The target is a type II toxin-antitoxin system HicB family antitoxin from the PVC group; the sequence shown may be one domain of it.

Target sequence: MKLKITAQIHREGKWFVAFCPEFPEANGQGETVEECVQSLRDAIELLLEDRREDATRMMPKDTQVLDLA

Starting binder, a 93-residue minibinder: SEEDVEEARRVLELIVFNAINNISKLKKAIKESKEDDEELKRELKRFKRFPKKQIERAGKKFIKAFEERGDKEALKKLKKVVKEELKKLKKVL

Nothing here has been measured: the structures are predicted, and each effect on binding is a computed judgement that rests on how a structure prediction model scored the interface.

## Round 1: Pro51Ser

The first mutation replaces Pro51, in the binder's helix 2, with serine. It is expected to help, so Pro51Ser is carried forward and becomes the running best. Neither the proline nor the serine has a steady contact with the target, so any benefit must be indirect. One plausible inference is that serine suits the middle of a helix better than proline, which tends to disrupt helices. Nearby contacts do shift: the binder's Lys61 gives up its salt bridge with the target's Glu35 and its packing on Trp15, and hydrogen-bonds to Ser39 instead. These changes don't clearly account for the gain.

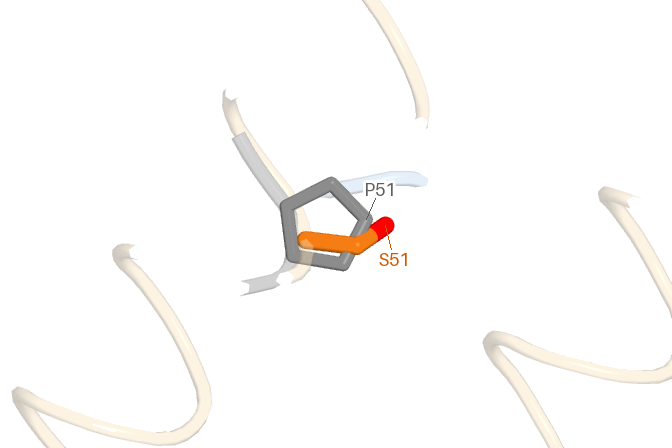
Close-up of Pro51Ser, with the old side chain in gray and the new one in orange; no target residue is close enough to be drawn in blue. Only one of the repeated predictions is pictured each time, with dashes for its possible hydrogen bonds; the description keeps to bonds found in a majority of the models.

## Round 2: Lys61Thr

Next, Lys61 in helix 2 becomes threonine. Predicted binding is about unchanged, and the running best keeps its lysine. In that design, Lys61 packs on the target's Gln29 and hydrogen-bonds to Ser39. Threonine is shorter and uncharged; it loses the bond to Ser39 but rests against both Trp15 and Gln29. A fair inference is that the new packing roughly offsets the lost polar contact. Elsewhere, the binder's Arg46 loses a salt bridge with the target's Asp54, apparently at little cost.

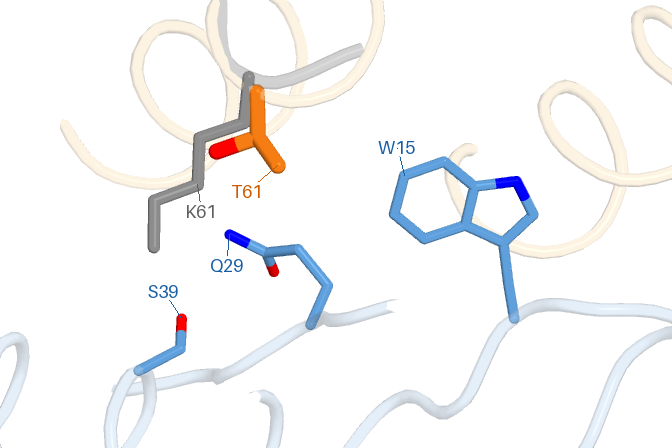
Close-up of Lys61Thr, with the target's Trp15, Gln29 and Ser39.

## Round 3: Lys53Arg/Gln54Met

Two neighbors in helix 2 change together here: Lys53 to arginine and Gln54 to methionine. The pair scores above the running best and replaces it, so the design now carries Pro51Ser, Lys53Arg and Gln54Met.

Before, Lys53 forms a salt bridge with the target's Asp50, while the side chain of Gln54 hydrogen-bonds to the backbone of Asn27. Afterwards, Arg53 lies against Leu46 and Met54 packs on Ala26. The binder's Phe50 also reaches Ala26, and Ile15 gains contact with Gln29. The likely inference is that more nonpolar contact outweighs the polar contacts given up, but the two mutations were never separated, so neither can claim the credit.

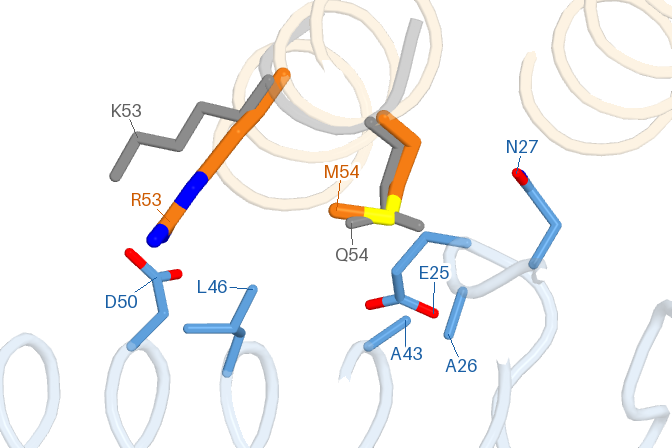
Close-up of Lys53Arg/Gln54Met, with the target's Glu25, Ala26, Asn27, Ala43, Leu46 and Asp50.

## Round 4: Arg42Asp/Phe62Asp

This double mutation puts aspartate at two helix 2 positions, Arg42 and Phe62. It is a poorer predicted binder than the running best, and neither change is kept. Arg42 only grazes the target's Asp54 to begin with, and Asp42 touches nothing steadily. Phe62 packs on Trp15, one aromatic ring against another; Asp62 exchanges that for a hydrogen bond to Gln29. Losing a large nonpolar side chain beside a tryptophan may well contribute, although the pair leaves the blame unassigned.

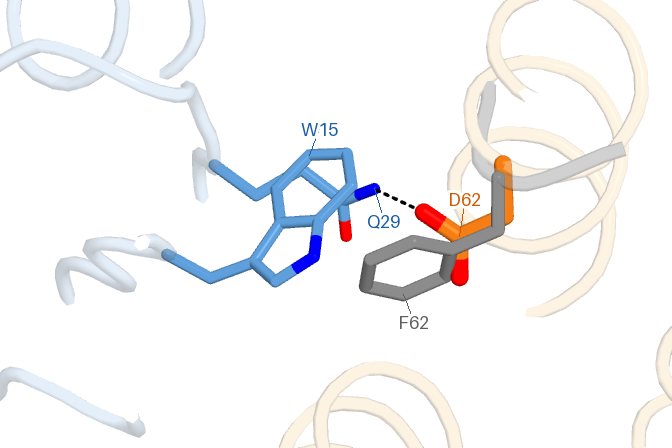
Close-up of Phe62Asp, from the double mutation Arg42Asp/Phe62Asp, with the target's Trp15 and Gln29.

## Round 5: Arg49Asn/Arg57Glu

Two arginines of helix 2 are replaced, Arg49 by asparagine and Arg57 by glutamate. Predicted binding is reduced, and both arginines stay in the running best. Arg49 forms a salt bridge with the target's Asp50, which uncharged asparagine cannot do. Arg57 does more: its side chain hydrogen-bonds to Ser39 and to the backbone of Asn27, and it packs on Ala43. Glu57 keeps none of this. The loss of these polar and charged contacts is a reasonable explanation, but the round cannot say which arginine matters more.

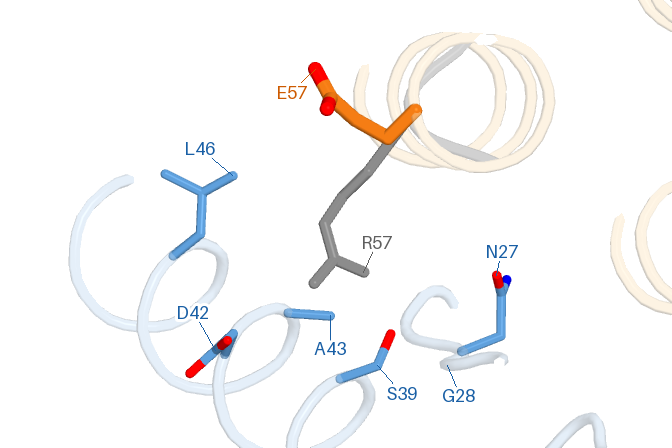
Close-up of Arg57Glu, from the double mutation Arg49Asn/Arg57Glu, with the target's Asn27, Gly28, Ser39, Asp42, Ala43 and Leu46.

## Round 6: Arg57Tyr

Now Arg57 changes alone, to tyrosine. The mutation is expected to hurt badly, and the running best stands. The arginine's hydrogen bonds to Ser39 and to the backbone of Asn27 disappear, as does its packing on Ala43; Tyr57 makes only slight contact with Gln29. The binder's Ile15, Phe50 and Arg53 each lose a contact too. Tyrosine is polar at its tip but bulky, aromatic and uncharged, and the inference is that it cannot stand in for a long, charged arginine here.

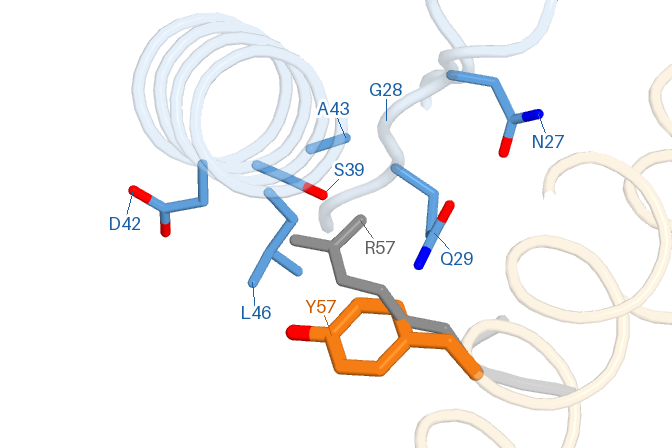
Close-up of Arg57Tyr, with the target's Asn27, Gly28, Gln29, Ser39, Asp42, Ala43 and Leu46.

## Round 7: Arg10His

Attention moves to helix 1, where Arg10 becomes histidine. The mutant scores level with the running best, which is left as it was. Arg10 both packs on the target's Glu12 and forms a salt bridge with it. His10 keeps the packing but not the salt bridge. Since little changes in the prediction, that salt bridge probably adds little here.

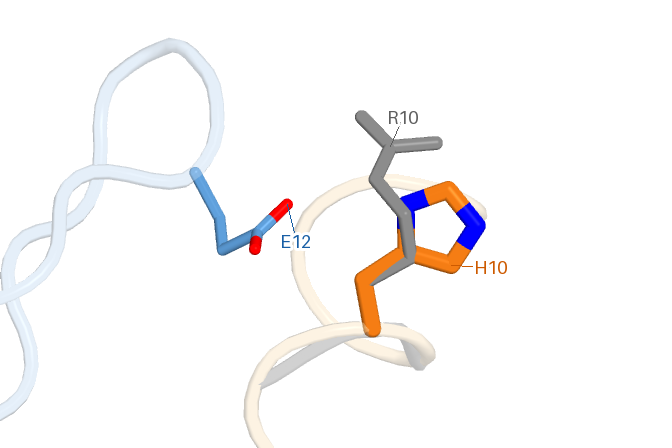
Close-up of Arg10His, with the target's Glu12.

## Round 8: Phe62Leu/Glu85Leu

Here leucine replaces both Phe62, in helix 2, and Glu85, in helix 3. There is no real difference in predicted binding, and the running best does not change. Leu62 still packs on the target's Trp15, and position 85 has no steady target contact with either residue. Leucine is not aromatic but is nonpolar and fairly large, which may be enough beside Trp15. Some neighboring contacts vanish, including that of the binder's Arg53 with Leu46, without a visible penalty.

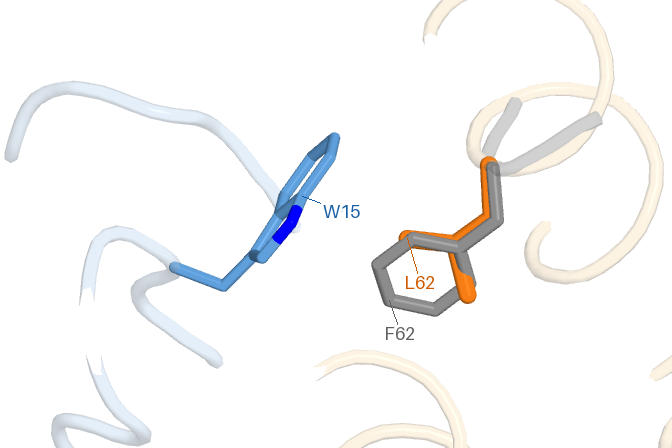
Close-up of Phe62Leu, from the double mutation Phe62Leu/Glu85Leu, with the target's Trp15.

## Round 9: Ile15Ser/Lys61Asn

Ile15 in helix 1 turns into serine while Lys61 in helix 2 turns into asparagine. Despite the size of the change, the pair is predicted to bind about as well as the running best, and it is not adopted. Ile15 packs on the target's Val17, Phe19, Asn27 and Gln29; Ser15 keeps only Phe19. Lys61, which in the current design packs on Trp15 and Gln29, hydrogen-bonds to the backbone of Gln29 and pairs with Glu35, is reduced as Asn61 to a hydrogen bond with Gln29. So many losses would suggest a drop, and the contacts don't explain why none appears.

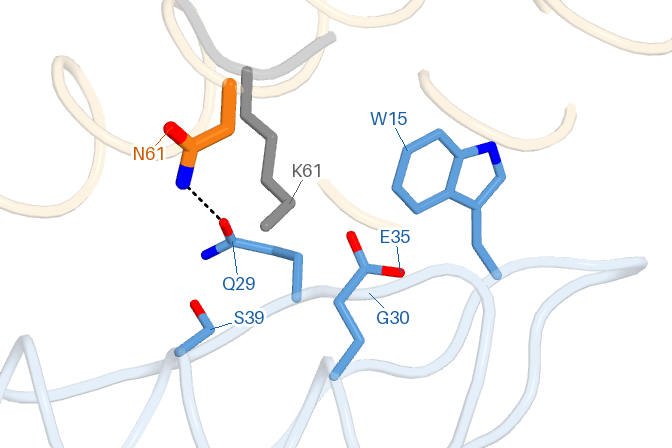
Close-up of Lys61Asn, from the double mutation Ile15Ser/Lys61Asn, with the target's Trp15, Gln29, Gly30, Glu35 and Ser39.

## Round 10: Ala58Val/Phe62His

Two helix 2 residues change, Ala58 to valine and Phe62 to histidine. The result scores below the running best, so both original residues remain. On paper the local contacts look intact: Val58 still packs on the target's Gln29 and its backbone hydrogen-bonds there, while His62 still packs on Trp15 and adds a hydrogen bond to Gln29. The losses lie in helix 1, where the binder's Asp4 and Glu7 both let go of Lys14. Valine's extra bulk may push the helices slightly out of place, but this is only an inference, and histidine could equally be at fault.

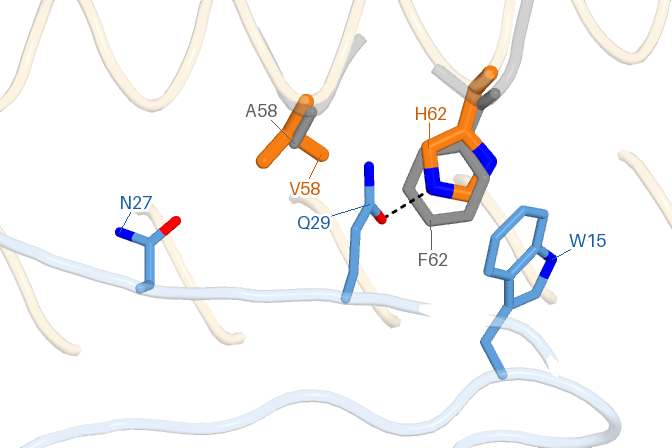
Close-up of Ala58Val/Phe62His, with the target's Trp15, Asn27 and Gln29.

## Round 11: Arg10Leu/Arg69Lys

Arg10 in helix 1 becomes leucine, and Arg69 in helix 2 becomes lysine. Predicted binding barely moves, and the running best is retained. Leu10 packs on the target's Glu12 but cannot form the salt bridge. Lys69 loses the salt bridge with Glu31 and, like the arginine, sits near the like-charged Lys14. Two salt bridges are gone with no clear cost, which suggests that neither contributes much to the prediction.

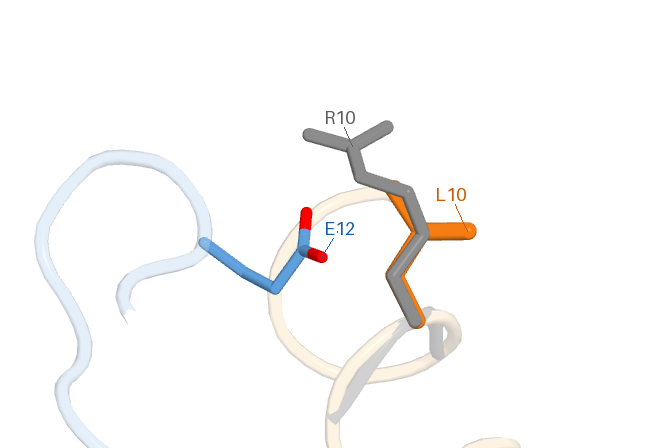
Close-up of Arg10Leu, from the double mutation Arg10Leu/Arg69Lys, with the target's Glu12.

## Round 12: Arg69Tyr

Arg69 is mutated again, this time alone and to tyrosine. It comes out on a par with the running best, and the arginine stays. Tyr69 hydrogen-bonds to the target's Lys14 and Glu31 and packs on Lys14. An uncharged side chain avoids the arginine's like-charge clash with Lys14 but gives up its salt bridge with Glu31; plausibly, the two effects cancel.

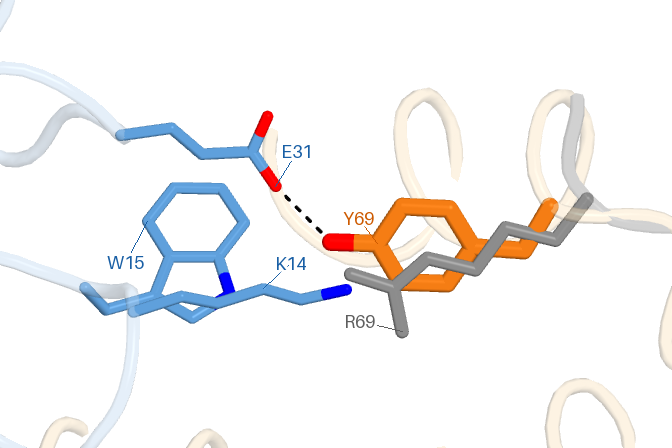
Close-up of Arg69Tyr, with the target's Lys14, Trp15 and Glu31.

## Round 13: Arg10Asn

Arg10 becomes asparagine, with no other change. Again the prediction is essentially the same, and the mutation is not carried forward. Asn10 is shorter and uncharged, so the salt bridge with the target's Glu12 goes while some packing on it remains. The binder's Leu14 shifts its contact from Glu12 to His10 of the target. The inference is that a charge at position 10 is optional.

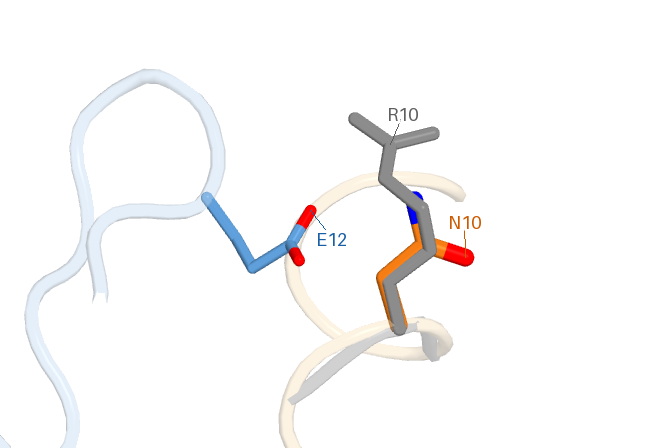
Close-up of Arg10Asn, with the target's Glu12.

## Round 14: Ile15Tyr

Ile15 is replaced by tyrosine. This is a far poorer predicted binder than the running best, which keeps isoleucine. The local contacts alone would not suggest it: Tyr15 still packs on the target's Val17, Phe19 and Asn27, and it gains hydrogen bonds to Gln29 and to the backbone of Gly28. Yet the binder's Glu7 loses its contacts with Glu12 and Lys14, and Arg10 no longer packs on Glu12. Tyrosine is much larger than isoleucine, so it may force helix 1 away from its preferred position.

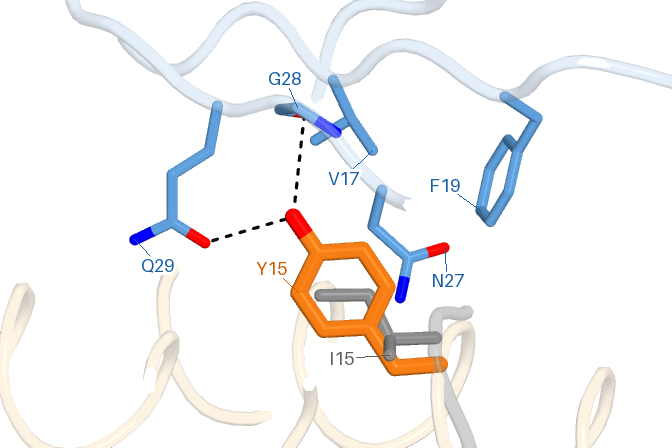
Close-up of Ile15Tyr, with the target's Val17, Phe19, Asn27, Gly28 and Gln29.

## Round 15: Ile15Asn/Ala58His

Ile15 becomes asparagine and Ala58 becomes histidine. Predicted binding is greatly reduced, and neither mutation is kept. Asn15 touches only Phe19 of the target's hydrophobic strand residues. His58, by contrast, gains contacts: it packs on Asn27, Gly28 and Gln29 and hydrogen-bonds to Asn27 and Gln29. Glu7 and Arg10 again lose contacts in helix 1. A large side chain in place of a small alanine may be poorly accommodated, but the effects of the two mutations cannot be separated.

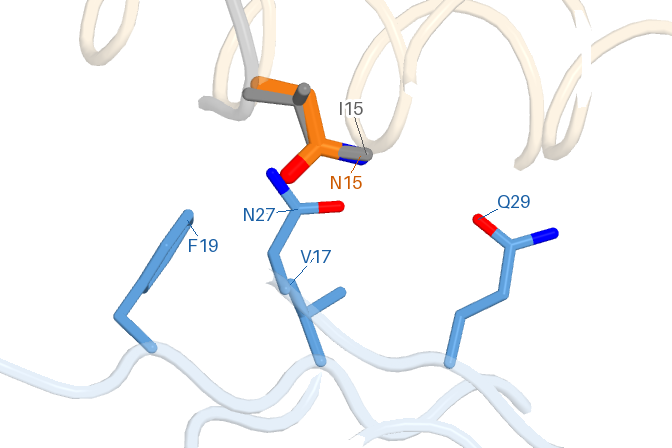
Close-up of Ile15Asn, from the double mutation Ile15Asn/Ala58His, with the target's Val17, Phe19, Asn27 and Gln29.

## Round 16: Ile15Val

Ile15 becomes valine, a slightly smaller relative. Nothing much changes in the predicted binding, and isoleucine remains. Val15 packs on the target's Phe19 and Asn27 but misses Val17 and Gln29. It is still compact and nonpolar, which probably explains why the trimming is tolerated.

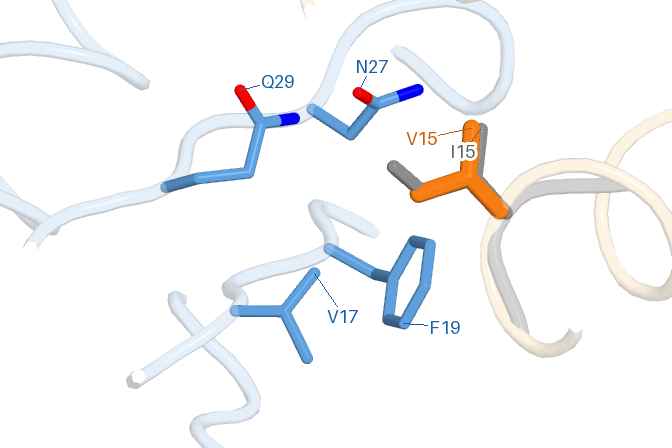
Close-up of Ile15Val, with the target's Val17, Phe19, Asn27 and Gln29.

## The final design

The overall best is the design from round 3, carrying Pro51Ser, Lys53Arg and Gln54Met. It is predicted to be a far better binder than the starting design.

Final binder: SEEDVEEARRVLELIVFNAINNISKLKKAIKESKEDDEELKRELKRFKRFSKRMIERAGKKFIKAFEERGDKEALKKLKKVVKEELKKLKKVL

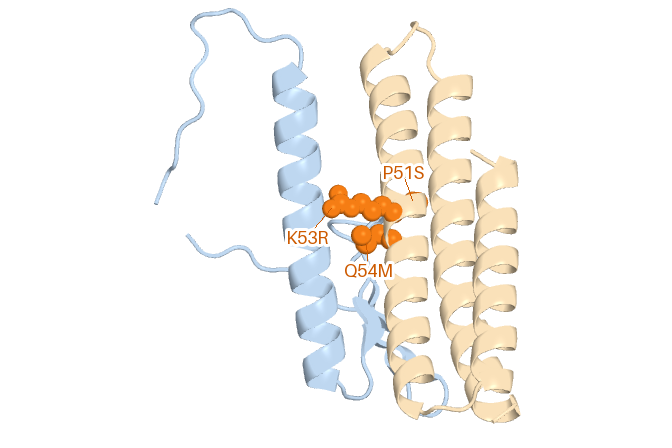
The whole final complex, with the target in pale blue, the binder in pale orange and the side chains that differ from the start shown as orange spheres.

## What this target wants from a binder

The predictions favor two binder helices lying against the target, with helix 2 doing much of the work. The clearest single requirement is arginine at position 57, which reaches Ser39, Ala43 and the backbone of Asn27. Tyrosine there is heavily penalized, and glutamate fares badly in a pair. Arg49 suits the acidic Asp50, though its replacement was tested only alongside Arg57Glu.

Position 15 faces Val17, Phe19 and Asn27 and favors a compact side chain. Isoleucine and valine do equally well, and serine is tolerated in a pair; tyrosine is best avoided. Asparagine is doubtful, having been tried only with Ala58His.

Position 62 sits on Trp15 and seems to prefer a nonpolar side chain: leucine passes, while aspartate and histidine appear only in weaker pairs. At position 58, near Gln29, small alanine looks safest, since both larger replacements came in pairs that scored lower. Arg53 and Met54, beside Leu46 and Ala26, are favored together, and serine is favored over proline at position 51, even without target contact.

Positions 10, 61 and 69 are forgiving: their salt bridges with Glu12, Glu35 and Glu31 can be lost with little predicted effect. Phe47 and Phe50 also pack on the target, around Glu25 and Leu46, but were never varied, so their importance remains open. More broadly, extra hydrogen bonds do not guarantee a better prediction; a side chain that fits without disturbing its neighbors seems to matter more.